The target is a DUF1651 domain-containing protein from an unclassified Synechococcus.

Target sequence: MPNWDHTTQEQPLQAGRDGWLVNGDEQLLVRFSNGQSTAHGRWVVLSTYRWVRPHPPEPQSQRRMLEHNAIEAWQNMQKVGWRRCRPPVR

Starting antibody Fv, with its heavy and light chains each numbered sequentially: VH: QVQLQQSGPRLVRPSQTLSLTCAISGDSITAVQNRWSWIRQSPSRGLEWLGRTLPMLLNINYYAVSVKSRITVNPDTSRNQFTLQLNSVTPEDTALYYCARNLPTPSGTYYIDYWGQGTLVTVSS VL: QSALTQPASVSGSPGQSITISCTGTSSVNLSNKPVSWYQQHPDKAPKVLLYDVSKRPSGVSSRFSGSKSGNTASLTISGLQAEDQADYHCSSFTRGGKWVFGGGTKLTVL

Predicted structure:
């Protein structure tokens, strides 16, 4: 009996759903992360940190928005001085 | 068209709190990346930026060092407006106060593209 | 003390070109900073003329141009007209997200 060993692992996270943006002029770092799904749809949590290197990021606030709004925000922020970055080391 | 309409008292006594409101029409205060500032102008100091809010990122505000201990800029997203509160005023706070929209550029900088009409606030006993 | 230094006044005759300077101080170095310029007529709110040193928003006359050399930015107004008589303010954006303004320059058209 032949076995088809096809394994497809789709990355569940994309820009605007999971990732980090930094703005050095504002001294801010924002993490986009998956939130709960509700009857209203999928949510994304935006966690804002004040980040003055070389010090670790300091939490400032969180908010959530529906996924389509988060994707749009992610795209528009990069048009105006926010850049993708790697997760900051602790 | 974007319009910024200011309101608030024109006479404030020393040690009291100056409170001004800026109502926005033709734009949303929660528009991504827009920032909303208060600026004042006096003959002795010219234009002086006081602070701004970035309502999209909840509770993110920036204040000039000269007023940081006394100032609060609050967005009110339900009314599409933002406010200035400046505590413990003195006669040196007498000035023409403007609210303003900071418009982002593709290079990641900002400029002020719309100003409110101005409110002359006098601080005297 | 303003964070940016401008001459207090300049003057010119109709049709001439004039230049207004904006120089950084010890608190702000303009060499790697954005610069914007605002025109203010008496009893009116300021109005943007230039951003990012030399870029004009839609609706601003090409008679207004800007440049920067080292720590000094310049606004040049060509073909001076009577309605150019106003106050002119430069501004920049410091590290940490703070705005600063120059002291302003009164332009008189003779």
């Amino acid at each position: 009996m032949p076995n088809w060993d096809h394994t497809t692992q789709e990355q569940p996270l994309q820009a605007g759903r999971d990732g980090w943006l930094v703005n050095g002029d504002e001294q801010l770092l924002v993490r986009f992360s998956n939130g709960q799904s509700t009857a209203h749809g999928r949510w994304v949590v935006l966690s804002t940190y004040r980040w003055v290197r070389p010090h670790p990021p300091e939490p400032q606030s969180q908010r959530r928005m529906l996924e389509h709004n988060a994707i749009e925000a992610w795209q528009n922020m990069q048009k105006v001085g926010w850049r993708r970055c790697r997760p900051p080391v602790r | 068209q974007v319009q910024l309409q200011q309101s608030g008292p024109r006479l404030v006594r020393p040690s009291q709190t100056l409170s001004l409101t800026c109502a926005i029409s033709g734009d949303s205060i929660t528009a991504v990346q827009n920032r909303w500032s208060w600026i004042r102008q006096s003959p002795s100091r010219g234009l002086e930026w006081l602070g701004r809010t970035l309502p999209m990122l909840l509770n993110i505000n920036y204040y000039a060092v000269s007023v940081k201990s006394r100032i609060t800029v609050n967005p009110d997203t339900s009314r599409n407006q933002f406010t200035l509160q400046l505590n413990s005023v003195t006669p040196e706070d007498t000035a023409l106060y403007y609210c303003a929209r900071n418009l982002p550029t593709p290079s990641g900088t900002y400029y002020i593209d719309y100003w409110g009409q101005g409110t002359l606030v006098t601080v005297s006993s | 003390q303003s964070a940016l230094t401008q001459p207090a006044s300049v003057s010119g005759s109709p049709g001439q070109s004039i230049t207004i300077s904006c120089t950084g101080t010890s608190s702000v170095n303009l060499s790697n900073k954005p610069v914007s310029w605002y025109q203010q007529h008496p009893d009116k709110a300021p109005k943007v003329l230039l951003y990012d040193v030399s870029k004009r928003p839609s609706g601003v006359s090409s008679r207004f141009s800007g440049s920067k050399s080292g720590n000094t930015a310049s606004l040049t107004i060509s073909g001076l007209q009577a309605e150019d008589q106003a106050d002119y303010h430069c501004s920049s954006f410091t590290r940490g997200g703070k705005w600063v303004f120059g002291g302003g320059t009164k332009l008189t058209v003779l």

All structures and binding effects here are computed, and none has been tested by experiment.

Heavy Q33, in CDR-H1, rests against target V80. How is the thermodynamic favourability of binding affected by heavy Q33→E?

Prediction: It goes down. The variant cannot be placed reliably on the target, perhaps because a negative charge is poorly suited to a nonpolar valine surface. The starting design remains the incumbent, the best so far, on which each variant is built until one outranks it.

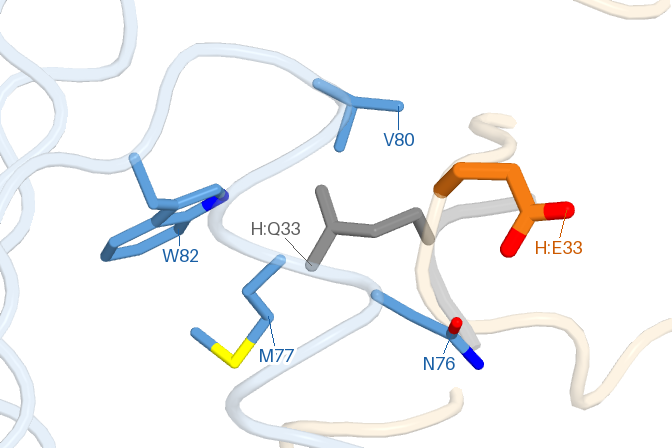
Heavy Q33→E is shown with target N76, M77, V80 and W82, with the old side chain gray, the new one orange and target residues blue. Each close-up shows one of several predicted models, with close polar atoms joined by dashes; a bond that most other predictions lack is treated as absent in the text.

Light G96, in CDR-L3, makes a backbone-to-backbone hydrogen bond with target D25. Suppose light G96→F were introduced. What would happen to binding?

Prediction: It would probably weaken. No dependable binding geometry emerges. A bulky ring may hinder the close backbone approach that glycine allows.

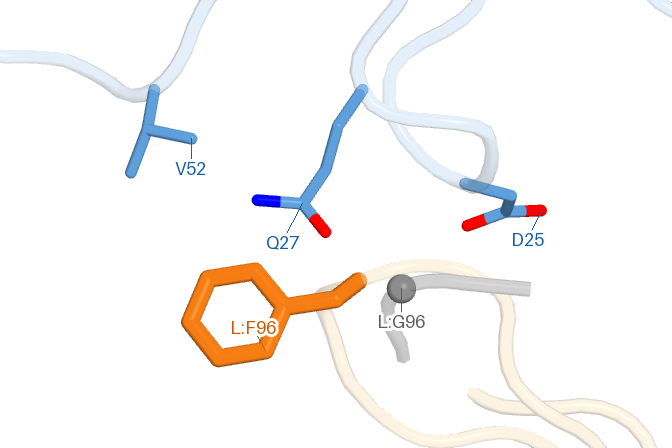
Light G96→F is shown with target D25, Q27 and V52.

Heavy Q33 touches target V80, while heavy L57, in CDR-H2, lies against target V30 and W82. Judge the heavy Q33→I + L57→M variant: does binding drop?

Prediction: Yes, it drops. The modelled complex is uncertain. Methionine may fit the hydrophobic patch less well than leucine, but either mutation could be responsible.

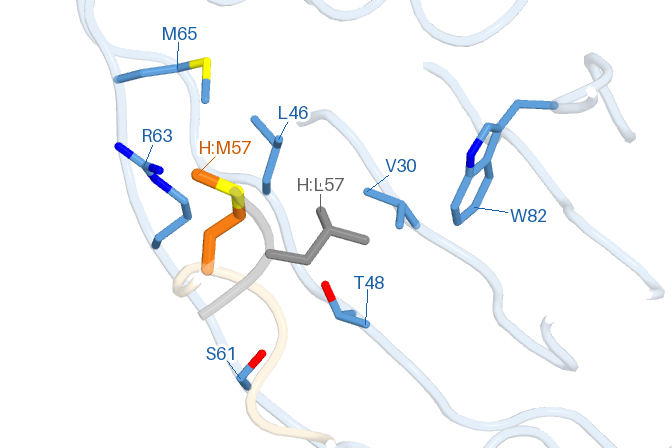
Heavy L57→M is overlaid on the earlier design's pose, with target residues including V30, T48 and W82.

Heavy R35, in CDR-H1, forms a salt bridge with target E26. How does heavy R35→Q affect the favourability of binding?

Prediction: It is essentially unaffected. Glutamine hydrogen-bonds to target E26, suggesting that a neutral polar partner can stand in for the charge. The incumbent keeps its arginine.

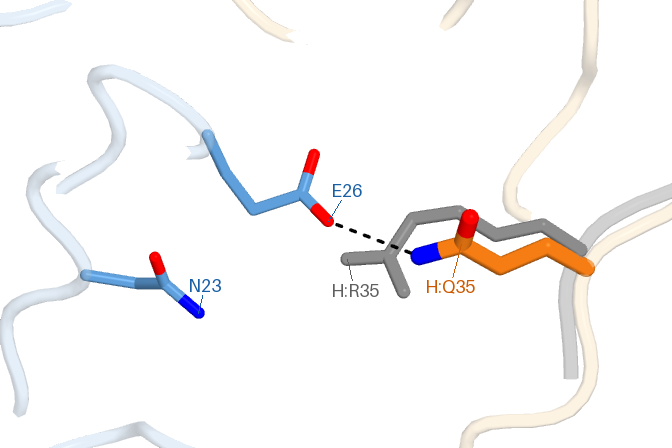
Heavy R35→Q is shown with target N23 and E26.

Heavy I60, in CDR-H2, sits against target strand residues L28, T48 and Q60. Suppose heavy I60→N were introduced. What would happen to binding?

Prediction: It would probably weaken. The variant's contacts cannot be assigned with confidence. In this incumbent, isoleucine's nonpolar packing may help hold the loop against the strands.

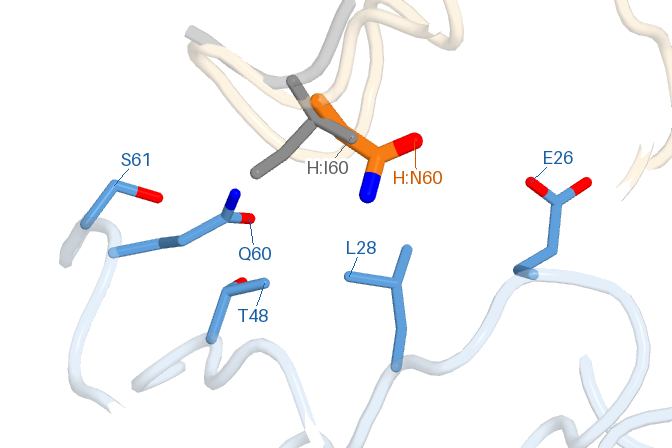
Heavy I60→N is shown with target residues including L28, T48 and Q60.

Heavy V32, in CDR-H1, contacts target N76 and M77. Judge the heavy V32→K variant: does binding drop?

Prediction: Yes, it drops. No reliable arrangement is found. Long, charged lysine is probably a poor substitute for a compact hydrophobic group beside the target's methionine.

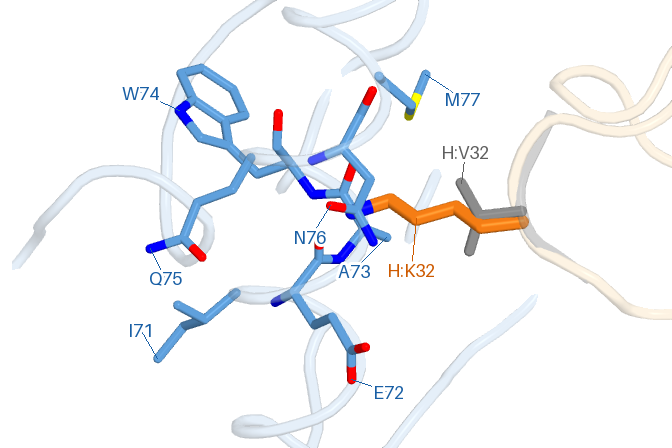
Heavy V32→K is overlaid on the earlier design's pose, with target residues including A73, N76 and M77.

Heavy M56, in CDR-H2, makes a backbone hydrogen bond to target R63 and leans on target M77. How is the favourability of binding affected by heavy M56→Q?

Prediction: It goes down. The binder's placement becomes uncertain. Glutamine is close to methionine in length, so its polar amide is a plausible cause.

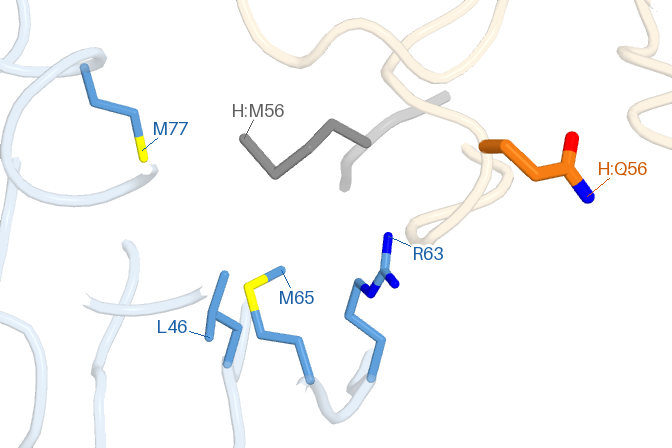
Heavy M56→Q is overlaid on the earlier design's pose, with target L46, R63, M65 and M77.

Suppose the same methionine, with its contacts to target R63 and M77, underwent heavy M56→Y instead. What would happen to binding?

Prediction: It would likely improve, and this variant becomes the incumbent. The backbone bond to target R63 persists, though the residue's packing against target M77 is not seen here. Elsewhere, heavy Y110 gains a hydrogen bond to target N23, and heavy V32 loses contact with target N76. The largely nonpolar ring may help the interface settle differently.

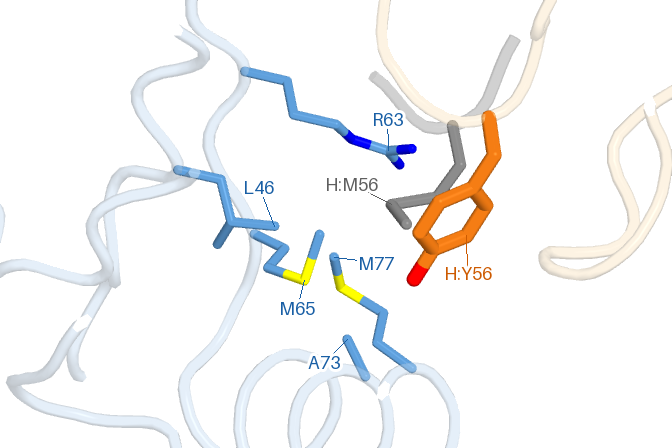
Heavy M56→Y is shown with target residues including R63, A73 and M77.

In this incumbent, heavy I60 meets target L28, T48 and Q60, while light G96 only grazes target D25 and Q27. Judge the heavy I60→N + light G96→N variant: does binding drop?

Prediction: Yes, it drops sharply. There is no trustworthy model of the contacts. Reduced hydrophobic packing and a less flexible light-chain loop may both contribute, but their shares cannot be separated.

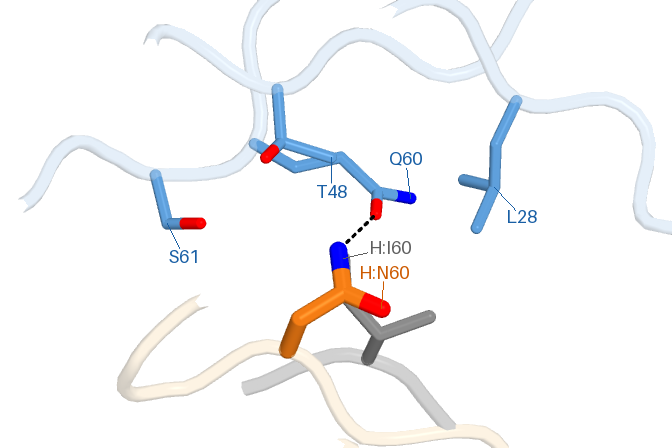
Heavy I60→N is shown with target L28, T48, Q60 and S61.

Heavy P104, in CDR-H3, presses against target V80. How is the thermodynamic favourability of binding affected by heavy P104→V?

Prediction: It goes up greatly, and the mutation joins heavy Y56 in the incumbent. Valine touches the same target residue, so the contacts alone do not explain the gain. A snugger fit or release from proline's backbone constraint might.

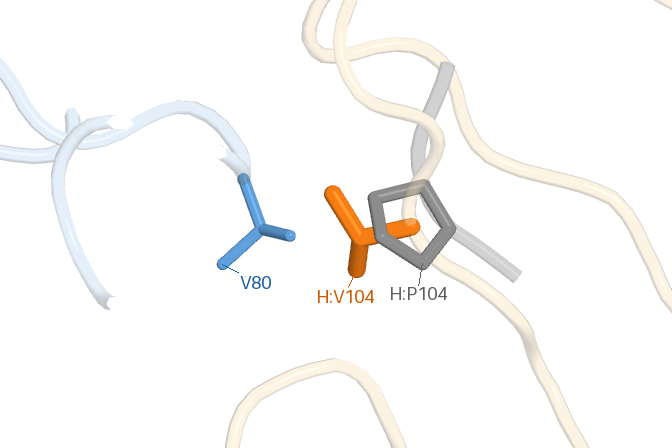
Heavy P104→V is shown with target V80.

Heavy V104 now contacts target V80, and light G97, in CDR-L3, shares a backbone hydrogen bond with target D25. Suppose heavy V104→M + light G97→N were introduced. What would happen to binding?

Prediction: It would probably weaken. Methionine reaches target E26 as well as V80, and asparagine touches target E26 and bonds to its backbone. However, both light-chain backbone bonds to target D25 disappear, as does the bond from heavy Y110 to target N23. These losses may outweigh the gains, though neither mutation can be singled out.

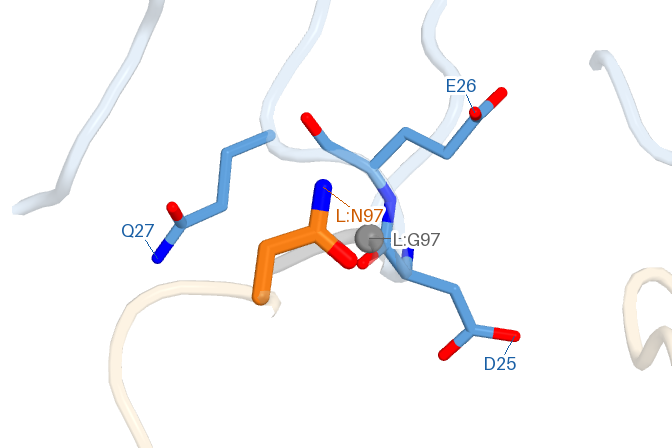
Light G97→N is shown with target D25, E26 and Q27.

Heavy I60 still lies against target L28, T48 and Q60. Judge heavy I60→N in the incumbent carrying heavy Y56 and V104: does binding drop?

Prediction: No, it holds about steady, and the incumbent keeps isoleucine. Asparagine retains only the contact with target L28, while light F93 gains one with target E26. Since this mutation was unfavourable earlier, the rest of the interface may now compensate for it.

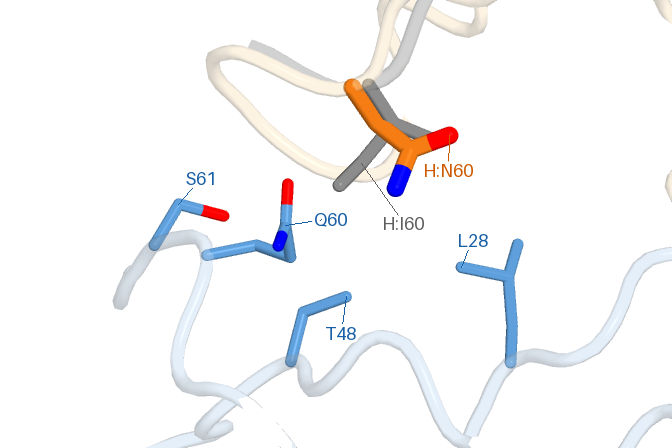
Heavy I60→N is shown with target L28, T48, Q60 and S61.

Heavy N59, in CDR-H2, only brushes target S61. How does heavy N59→R affect the favourability of binding?

Prediction: It goes down steeply. Arginine finds no lasting partner on the target. So small a change in contacts does not explain the loss, but asparagine may support the loop's shape.

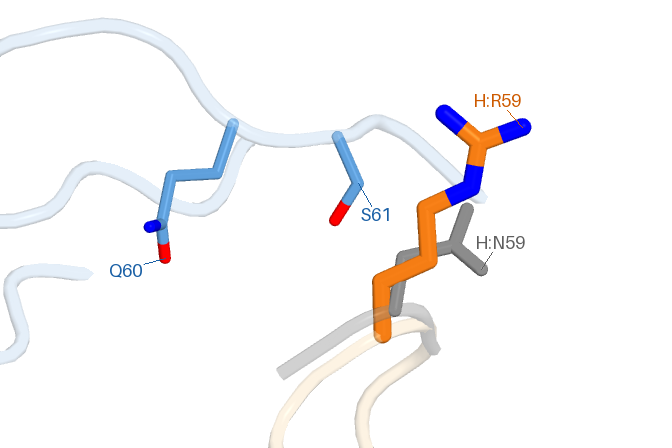
Heavy N59→R is shown with target Q60 and S61.

Heavy G108, in CDR-H3, has only marginal contact with target D25 and G81. Suppose heavy G108→N were introduced. What would happen to binding?

Prediction: It would probably weaken. Yet asparagine hydrogen-bonds to target D25 and rests on target G81, and heavy Y62 gains a hydrogen bond to target E26. The contacts do not account for the result, which might reflect backbone strain from replacing glycine.

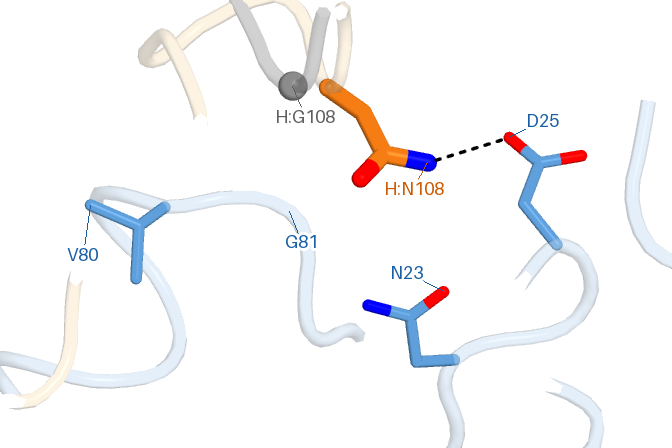
Heavy G108→N is shown with target N23, D25, V80 and G81.

Heavy N61, in CDR-H2, makes a backbone hydrogen bond to target R50. Judge the heavy N61→W variant: does binding drop?

Prediction: Yes, by a wide margin. Tryptophan scarcely reaches target R50, and heavy Y110 loses its bond to target N23, although heavy Y62 gains one to target E26. The large ring may push the backbone out of bonding position.

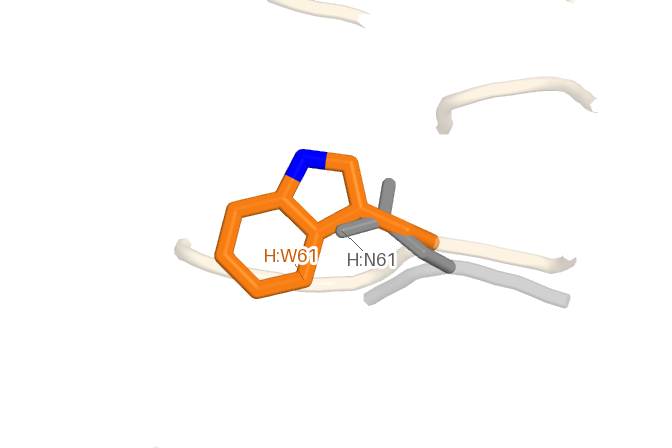
Heavy N61→W is shown with no target residue near enough to draw.

In CDR-H2, heavy R52 forms a salt bridge with target E26, and heavy L54 just skims target E26 and L28. How is the favourability of binding affected by heavy R52→H + L54→F?

Prediction: It goes up, and both mutations enter the incumbent. Histidine makes no consistent target contact, but phenylalanine settles against target L28, and light F93 gains contact with target E26. Added packing may more than repay the lost salt bridge, though neither mutation is tested alone.

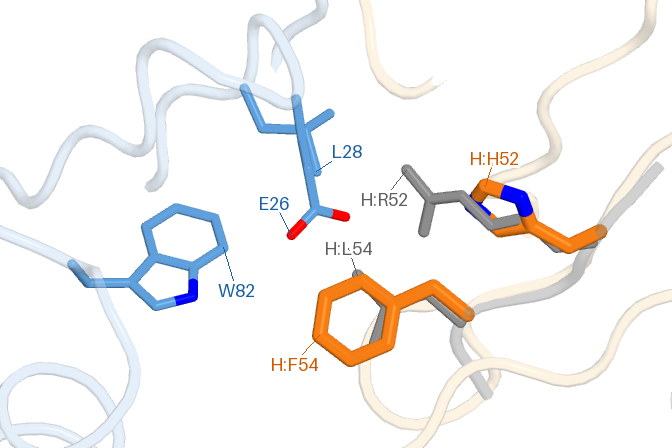
Heavy R52→H + L54→F is shown with target E26, L28 and W82.

The best design overall carries heavy R52→H + L54→F + M56→Y + P104→V. It is predicted to bind far better than the start, and its interface is modelled with confidence.

Final sequence: VH: QVQLQQSGPRLVRPSQTLSLTCAISGDSITAVQNRWSWIRQSPSRGLEWLGHTFPYLLNINYYAVSVKSRITVNPDTSRNQFTLQLNSVTPEDTALYYCARNLVTPSGTYYIDYWGQGTLVTVSS VL: QSALTQPASVSGSPGQSITISCTGTSSVNLSNKPVSWYQQHPDKAPKVLLYDVSKRPSGVSSRFSGSKSGNTASLTISGLQAEDQADYHCSSFTRGGKWVFGGGTKLTVL

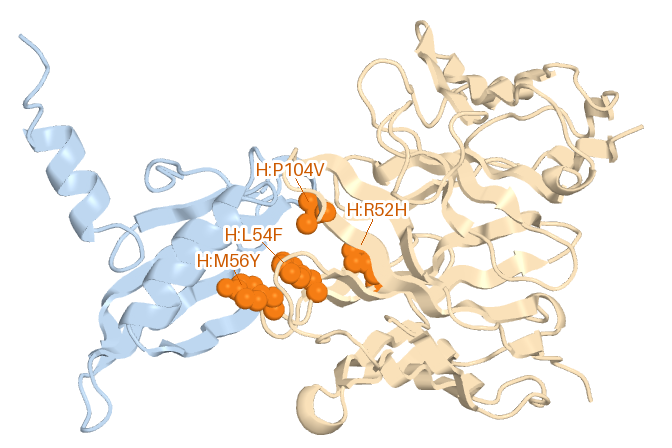
The whole final complex is shown with the target pale blue, the binder pale orange and the side chains that differ from the start as orange spheres.

Against this target, the predictions favour well-fitted hydrophobic side chains on two surfaces. Around target M77 and V80, they favour compact valines at heavy 32 and 104 and tyrosine at heavy 56, which does contact target M77 in the final model. Across target L28, V30, T48 and W82, heavy F54, L57 and I60 supply the packing, although the improved background tolerates asparagine at heavy 60.

Backbone hydrogen bonds appear to align these surfaces, joining heavy Y56, L58 and N61 to target R63, S61 and R50 respectively, and light G96 and G97 to target D25. Target E26 is surrounded by polar and aromatic partners: heavy R35, framework residue heavy Y62, heavy Y110 and light F93. A salt bridge from heavy 35 seems optional, since glutamine serves about as well in the starting design.

The predictions disfavour lysine at heavy 32, glutamate at heavy 33, glutamine at heavy 56 and bulky replacements for heavy N59 and N61. They also favour keeping the glycines at heavy 108, light 96 and, less certainly, light 97, even where a larger side chain would add contacts.